The target is an AraC-type arabinose-binding/dimerisation domain-containing protein: MKFYKIDQSVDVVETPVEERGRLIRHLHLAKGKEIPEHKADALVTVVCLEGKVNFTALGETVQMLPGTFLTMEPNELHSLYGVEESHVLVIQQLIY

The starting design is an 83-residue minibinder: DYLVITFVPKDRSDLIIFMMIVLDRYRSYLARRRAGEASRRRRREVEAALEELEKAIAKFRDDPKLYSLAREFYENVRRRLEQ

Predicted complex (target, then binder):
Amino acid sequence: MKFYKIDQSVDVVETPVEERGRLIRHLHLAKGKEIPEHKADALVTVVCLEGKVNFTALGETVQMLPGTFLTMEPNELHSLYGVEESHVLVIQQLIY
Amino acid sequence: DYLVITFVPKDRSDLIIFMMIVLDRYRSYLARRRAGEASRRRRREVEAALEELEKAIAKFRDDPKLYSLAREFYENVRRRLEQ
């Protein structure tokens, strides 16, 4: 068992876990920061830990609040917008 | 179209996110190749992303620390891709 705590002062991003096809990334979004449209070739889970994030995929936008999460199939285009200063956990699992 | 990223970095934060996305695409390419999947398309996606990254890095020459870090990242991924 390995125990982790996010660094809330991280500048932009940290990747506390990257092993055996599993990646766990923490994004620190300033208020008004956009992560522009892109895609990942993995199964993706996104968890809002703090703040408020507008998450856009497939022409739909959901507002993520603390305690909400979503999943995506590989290669779905998506973007994020920090409505407030936010902390987001991104979990990627390679599928091969 | 091999575009993985649809933006031009405006600042340090954008460039870091850009590099992160490039690295993630390379990891996926590598995993598919190791699994024996036909990987020419994924390799081309990484190559295209690296070309865009190199153009973006050139715009940050007046931030020597960031420029040096980004050049090193670019060269590392390109070298690994050619193996």
């Amino acid at each position: 068992m390995k125990f982790y705590k996010i660094d809330q002062s991280v500048d932009v991003v940290e990747t506390p876990v990257e092993e055996r096809g599993r990646l766990i990334r923490h994004l620190h979004l300033a208020k008004g920061k956009e992560i522009p449209e892109h895609k990942a070739d993995a199964l993706v889970t996104v968890v809002c830990l703090e703040g408020k994030v507008n998450f856009t995929a497939l022409g739909e936008t959901v507002q993520m609040l603390p305690g909400t999460f979503l999943t995506m199939e590989p290669n779905e285009l998506h973007s994020l917008y920090g409505v407030e200063e936010s902390h987001v956990l991104v979990i990627q699992q390679l599928i091969y | 179209d091999y575009l993985v990223i649809t933006f031009v970095p405006k600042d340090r934060s954008d460039l870091i996110i850009f590099m992160m996305i490039v690295l993630d695409r390379y990891r996926s390419y590598l995993a598919r190749r190791r699994a024996g999947e036909a990987s020419r398309r994924r390799r081309r996606e990484v190559e295209a992303a690296l070309e865009e990254l190199e153009k973006a890095i050139a715009k940050f020459r007046d931030d020597p620390k960031l420029y040096s870090l980004a050049r090193e990242f670019y060269e590392n991924v390109r070298r690994r891709l050619e193996q």

The binder's first helix lies across the target's strands and loops, meeting nonpolar V12, L27 and I35 and charged E18, R25, K33 and D41. Every structure and binding outcome here is computed, not measured.

## Variant 1

Binder D24 and R27 form salt bridges with target R25 and E18, respectively. Do D to E at position 24 and R to H at position 27 affect binding?

Prediction: They seem to; binding weakens. E24 keeps a hydrogen bond to target Q92, but both bridges disappear, the likely cost.

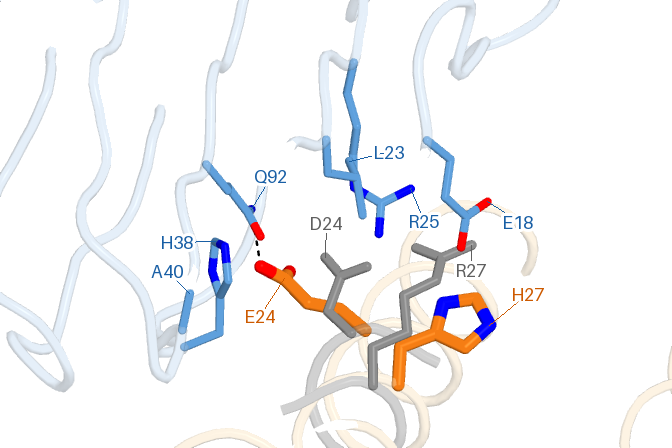
Binder substitutions D24E and R27H near target E18, R25 and Q92, with old side chains gray, new ones orange and target residues blue. Each close-up shows one of several predicted models, with close polar atoms joined by dashes; the description keeps to bonds found in a majority of the models.

## Variant 2

Binder S13 hydrogen-bonds to target K33, while binder R32 pairs with target D41. Do S to I at position 13 and R to L at position 32 weaken binding?

Prediction: Yes, greatly. No reliable bound structure emerges, so the cause is uncertain; isoleucine may crowd serine's spot.

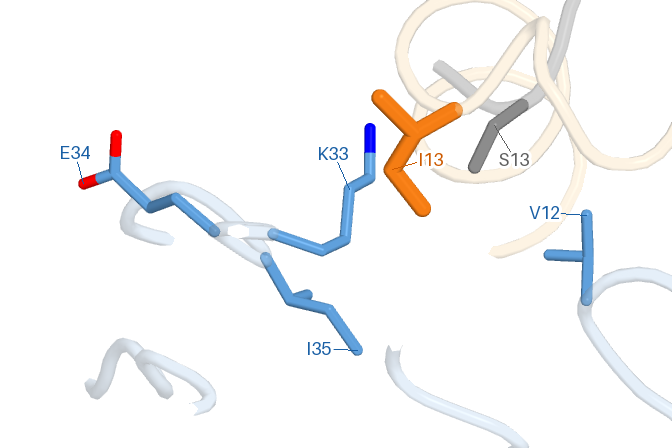
S13I, overlaid on the earlier pose, near target V12 and K33.

## Variant 3

Binder I16 rests against target V12, and binder D24 engages target R25 and Q92. What do I to Y at position 16 and D to S at position 24 do to affinity?

Prediction: Affinity falls sharply, and the binder's placement becomes uncertain. Tyrosine may be too bulky, and serine cannot form a salt bridge.

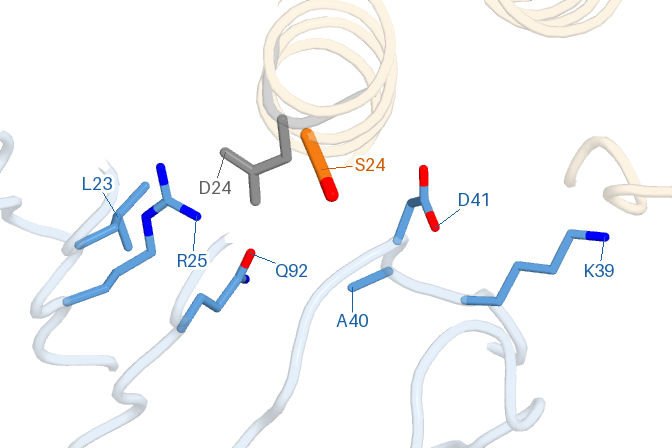
D24S, overlaid on the earlier pose, near target R25 and Q92.

## Variant 4

Binder I16 and R32 touch target V12 and D41, respectively. After I to V at position 16 and R to L at position 32, how well does the design bind?

Prediction: Probably far less well, with no dependable pose. Valine may fall short of V12, but leucine's share is unknown.

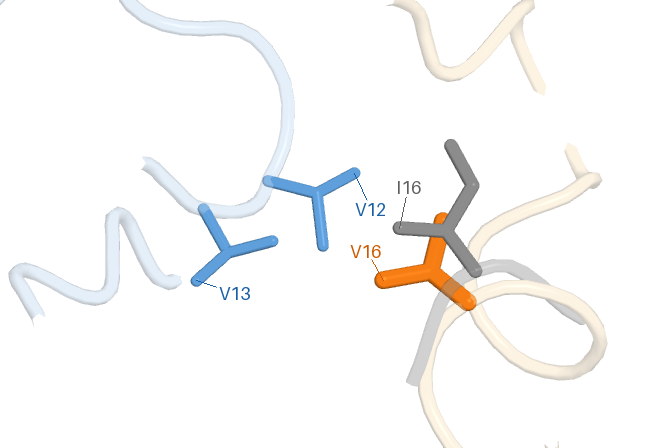
I16V, overlaid on the earlier pose, near target V12 and V13.

## Variant 5

Binder R27 pairs with target E18, while binder S28 and R32 contact target D41 and Y96. Do R to Y at position 27, S to T at position 28 and R to Q at position 32 make a poorer binder?

Prediction: Yes, much poorer, and its position is unresolved. Removing two positive charges facing acidic residues could be responsible.

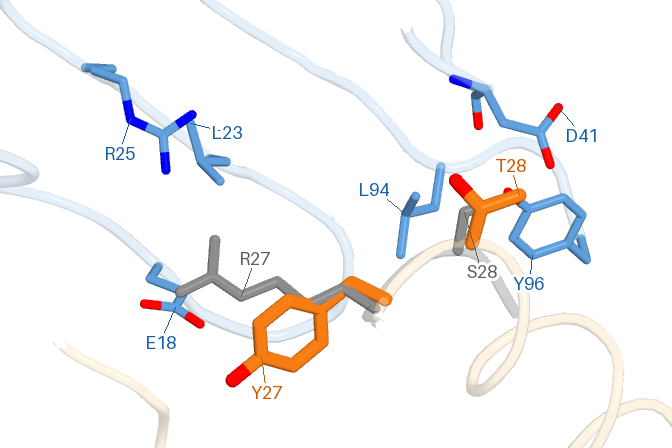
R27Y and S28T, overlaid on the earlier pose, near target E18 and D41.

## Variant 6

Binder loop residue L3 grazes target K39, and binder R32 contacts target D41 and Y96. With L to H at position 3 and R to M at position 32, is affinity gained or lost?

Prediction: Neither; it is roughly conserved. H3 makes no lasting contact, and M32 lies against Y96. The D41 salt bridge appears dispensable here.

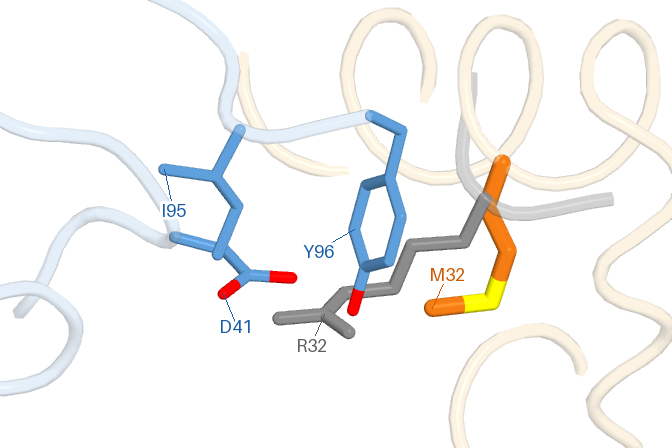
R32M near target D41 and Y96.

## Variant 7

Binder R12, early in the first helix, pairs with target D11, as binder R32 does with target D41. Do R to Y at position 12 and R to N at position 32 affect binding?

Prediction: They seem to; binding weakens drastically, leaving no trustworthy pose. Since methionine is tolerated at 32, suspicion leans toward the lost charge at 12.

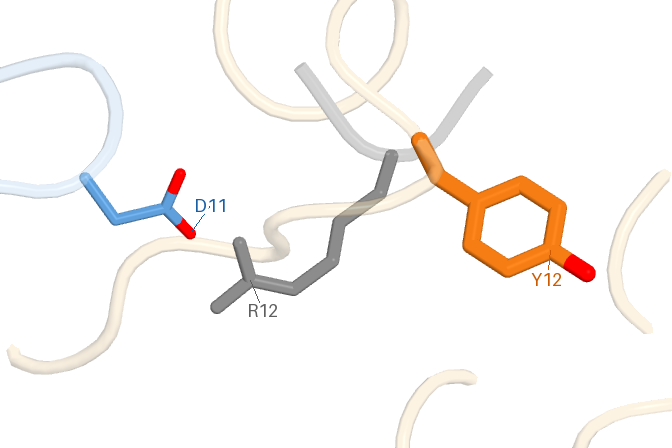
R12Y, overlaid on the earlier pose, near target D11.

## Variant 8

Binder loop residue F7 sits against target P36, and binder R12 bridges to target D11. Do F to I at position 7 and R to H at position 12 weaken binding?

Prediction: Yes, severely, with no convincing complex. Shorter, mostly neutral histidine probably replaces arginine poorly, though losing the phenylalanine ring may also matter.

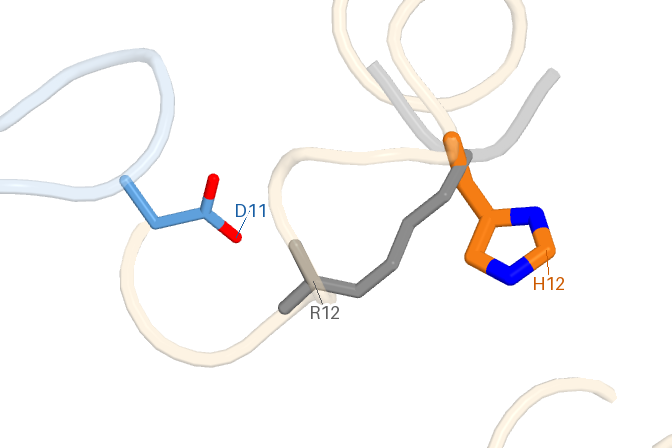
R12H, overlaid on the earlier pose, near target D11.

## Variant 9

Binder L3 brushes target K39, binder S28 hydrogen-bonds to target D41 and Y96, and binder A58, in the second helix, has no stable target contact. What do L to H at position 3, S to G at position 28 and A to P at position 58 do to affinity?

Prediction: Affinity increases, making this the running best. G28 only skims target D41 and L94, H3 and P58 make no steady contact, and binder E37 now meets Y96. Glycine may let the helix settle closer, but the contacts establish no cause.

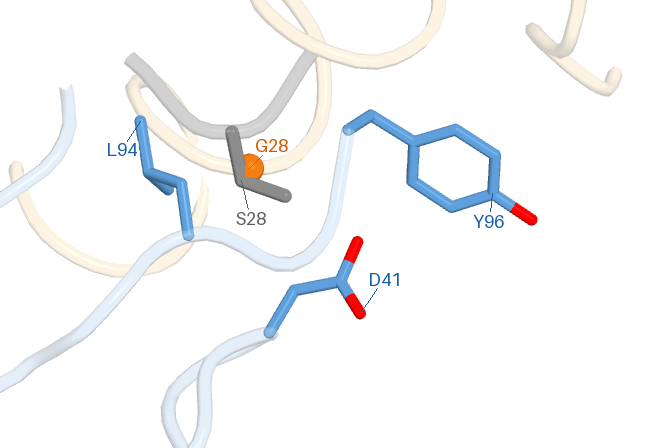
S28G near target D41, L94 and Y96.

## Variant 10

Binder F7 touches target P36, binder G28 skims target D41, and binder R32 bonds to D41 and target Y96. After F to V at position 7, G to A at position 28 and R to K at position 32, how well does the design bind?

Prediction: Probably far worse than the running best. V7 still touches P36, A28 presses on D41, and K32 trades arginine's contacts for a hydrogen bond to the target's I95 backbone. Even a methyl may crowd position 28, though nothing isolates it.

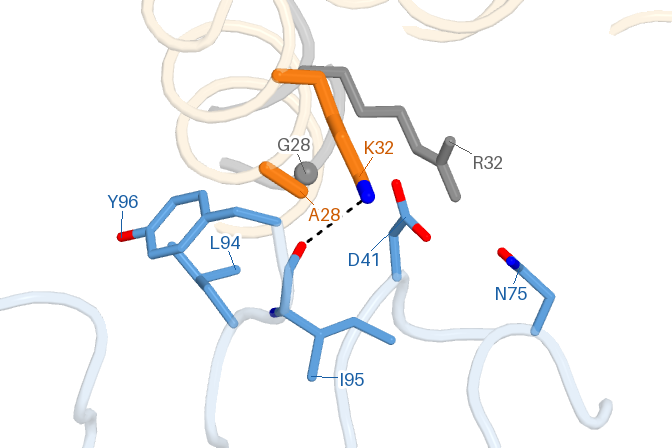
G28A and R32K near target D41, I95 and Y96.

## Variant 11

In the binder's first helix, R25 hardly reaches target K39, and A35 touches target Y96. Do R to Y at position 25 and A to R at position 35 make a poorer binder?

Prediction: No, a better one, which becomes the running best. Y25 lies along K39, which binder D1 and H3 now also engage. R35 keeps the Y96 contact and hydrogen-bonds to the target's I95 backbone. Removing a positive charge near lysine and adding a long hydrogen-bond donor could both help.

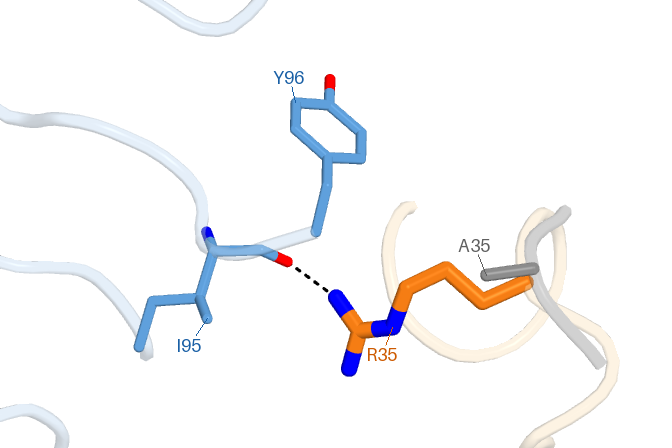
A35R near target I95 and Y96.

## Variant 12

Binder F7 contacts target P36, binder S13 bonds to target K33, and binder R35 to the target's I95 backbone. With F to I at position 7, S to P at position 13 and R to Q at position 35, is affinity gained or lost?

Prediction: Much affinity is lost. The binder shifts, I7 leaves P36, and both hydrogen bonds vanish. Proline may also distort the start of the helix.

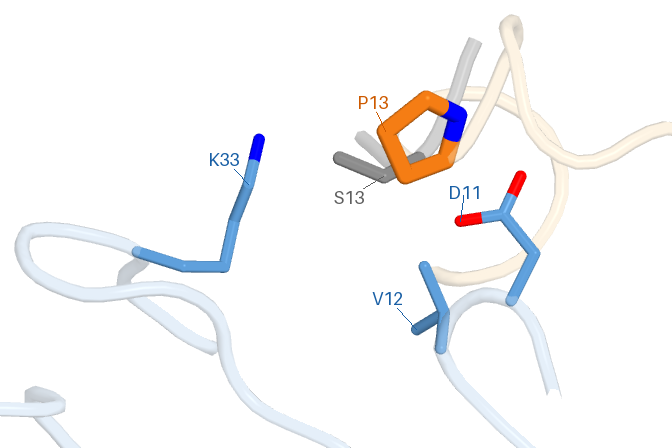
S13P near target V12 and K33.

## Variant 13

Binder D24 pairs with target R25, and binder E45, in the second helix, with target K39. Do D to N at position 24 and E to N at position 45 affect binding?

Prediction: They seem to; binding weakens. N24 hydrogen-bonds to target R25 and Q92, while N45 scarcely reaches K39. Neutral amides probably substitute poorly for charge pairs.

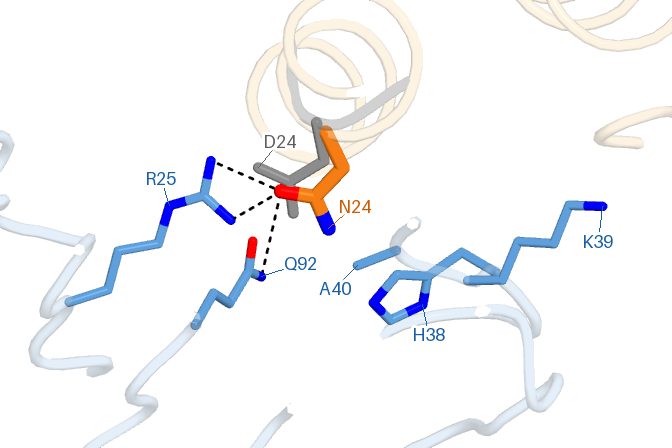
D24N near target R25 and Q92.

## Variant 14

Binder F7 leans on target P36, and binder R32 bridges to target D41. Do F to L at position 7 and R to F at position 32 weaken binding?

Prediction: Yes, they do. L7 touches target E34 and P36, and F32 meets D41 and target I95, but binder D1 and H3 release target K39. Leucine may anchor that loop less well.

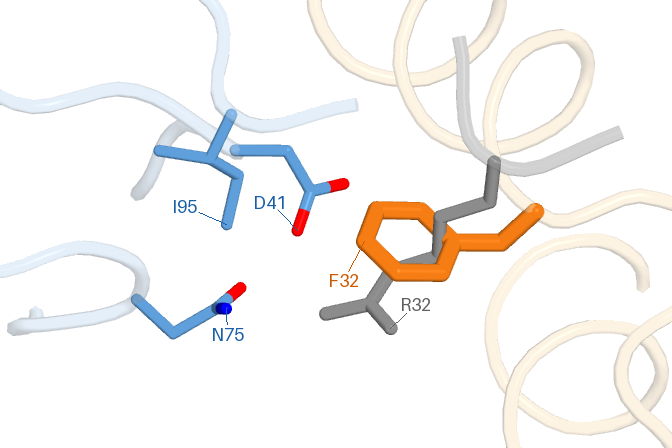
R32F near target D41 and I95.

## Variant 15

Binder E45 pairs with target K39, while binder E51 has no regular target partner. What do E to N at position 45 and E to S at position 51 do to affinity?

Prediction: Affinity decreases. S51 stays clear of the target, and N45 loses the salt bridge, the likelier cause.

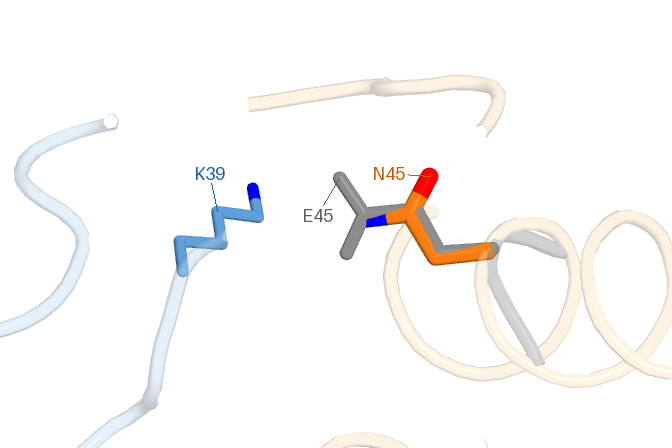
E45N near target K39.

## Variant 16

Binder F7 contacts target P36, and binder D24 pairs with target R25. After F to L at position 7 and D to N at position 24, how well does the design bind?

Prediction: Probably less well. L7 retains P36, and N24 hydrogen-bonds to target R25, Q92 and the K39 backbone. These bonds apparently cannot offset losing the charge, the ring or both.

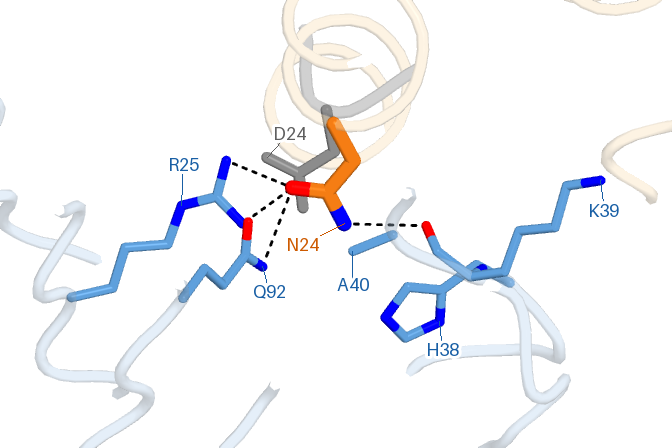
D24N near target R25, K39 and Q92.

## Variant 17

Binder D1 makes a backbone hydrogen bond with target K39, binder S13 contacts target V12 and K33, and binder E72, in the third helix, has no steady partner on the target. Do D to G at position 1, S to A at position 13 and E to A at position 72 make a poorer binder?

Prediction: No, a roughly equivalent one; the running best stays. G1 and A13 keep only glancing contacts, and A72 has none. Small size may matter more at 13 than hydrogen bonding.

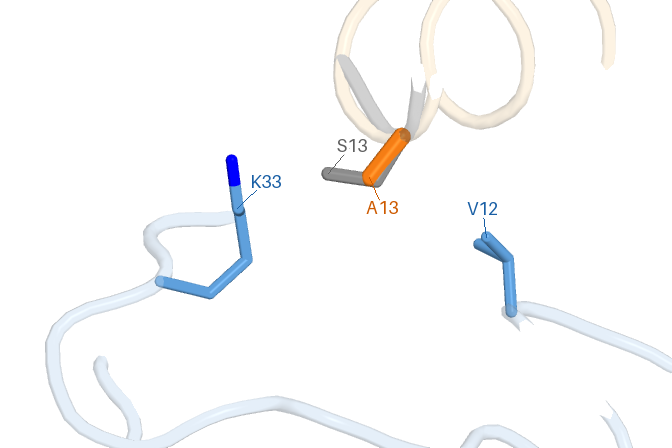
S13A near target V12 and K33.

## Variant 18

Binder D14 pairs with target K33, and binder A31 nestles against target L94. With D to A at position 14 and A to L at position 31, is affinity gained or lost?

Prediction: Affinity is lost. L31 still touches L94, but A14 gives up the salt bridge, plausibly the larger cost.

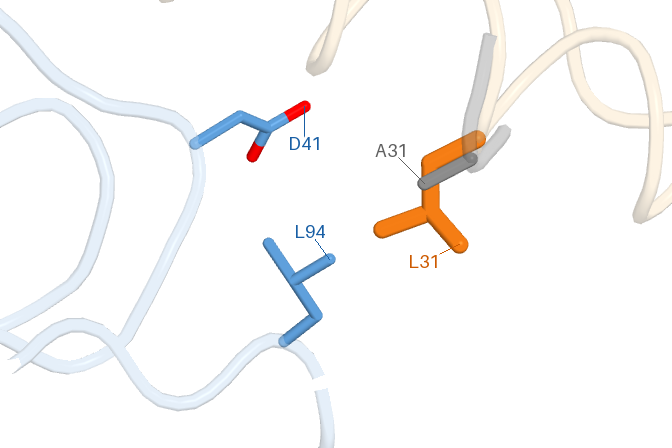
A31L near target D41 and L94.

## What the target wants

The best design is variant 11, predicted to bind far better than the start. It carries L3H, S28G and A58P from variant 9, plus R25Y and A35R.

Its sequence is: DYHVITFVPKDRSDLIIFMMIVLDYYRGYLARRRRGEASRRRRREVEAALEELEKAIPKFRDDPKLYSLAREFYENVRRRLEQ

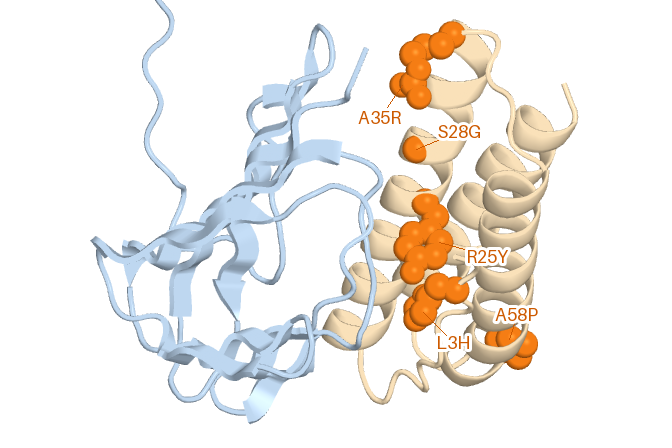
The final complex, with the target pale blue, the binder pale orange and side chains changed from the start as orange spheres.

Because substitutions always come in groups, each preference is an inference. The predictions favor complementary charges: binder R12 and R27 facing target D11 and E18, and binder D14, D24 and E45 facing target K33, R25 and K39, respectively. Between these, binder I16, I17, M20 and I21 cover a patch including target V12, L27, I35 and P36.

They also favor phenylalanine at binder position 7 against target P36, tyrosine at 25 along target K39, and arginine at 35 reaching target I95 and Y96. Position 13 appears to suit serine or alanine, 28 glycine, and 32 arginine or methionine. They discourage neutralizing the favored charge pairs, replacing F7 with an aliphatic residue, resizing I16, or putting isoleucine or proline at 13.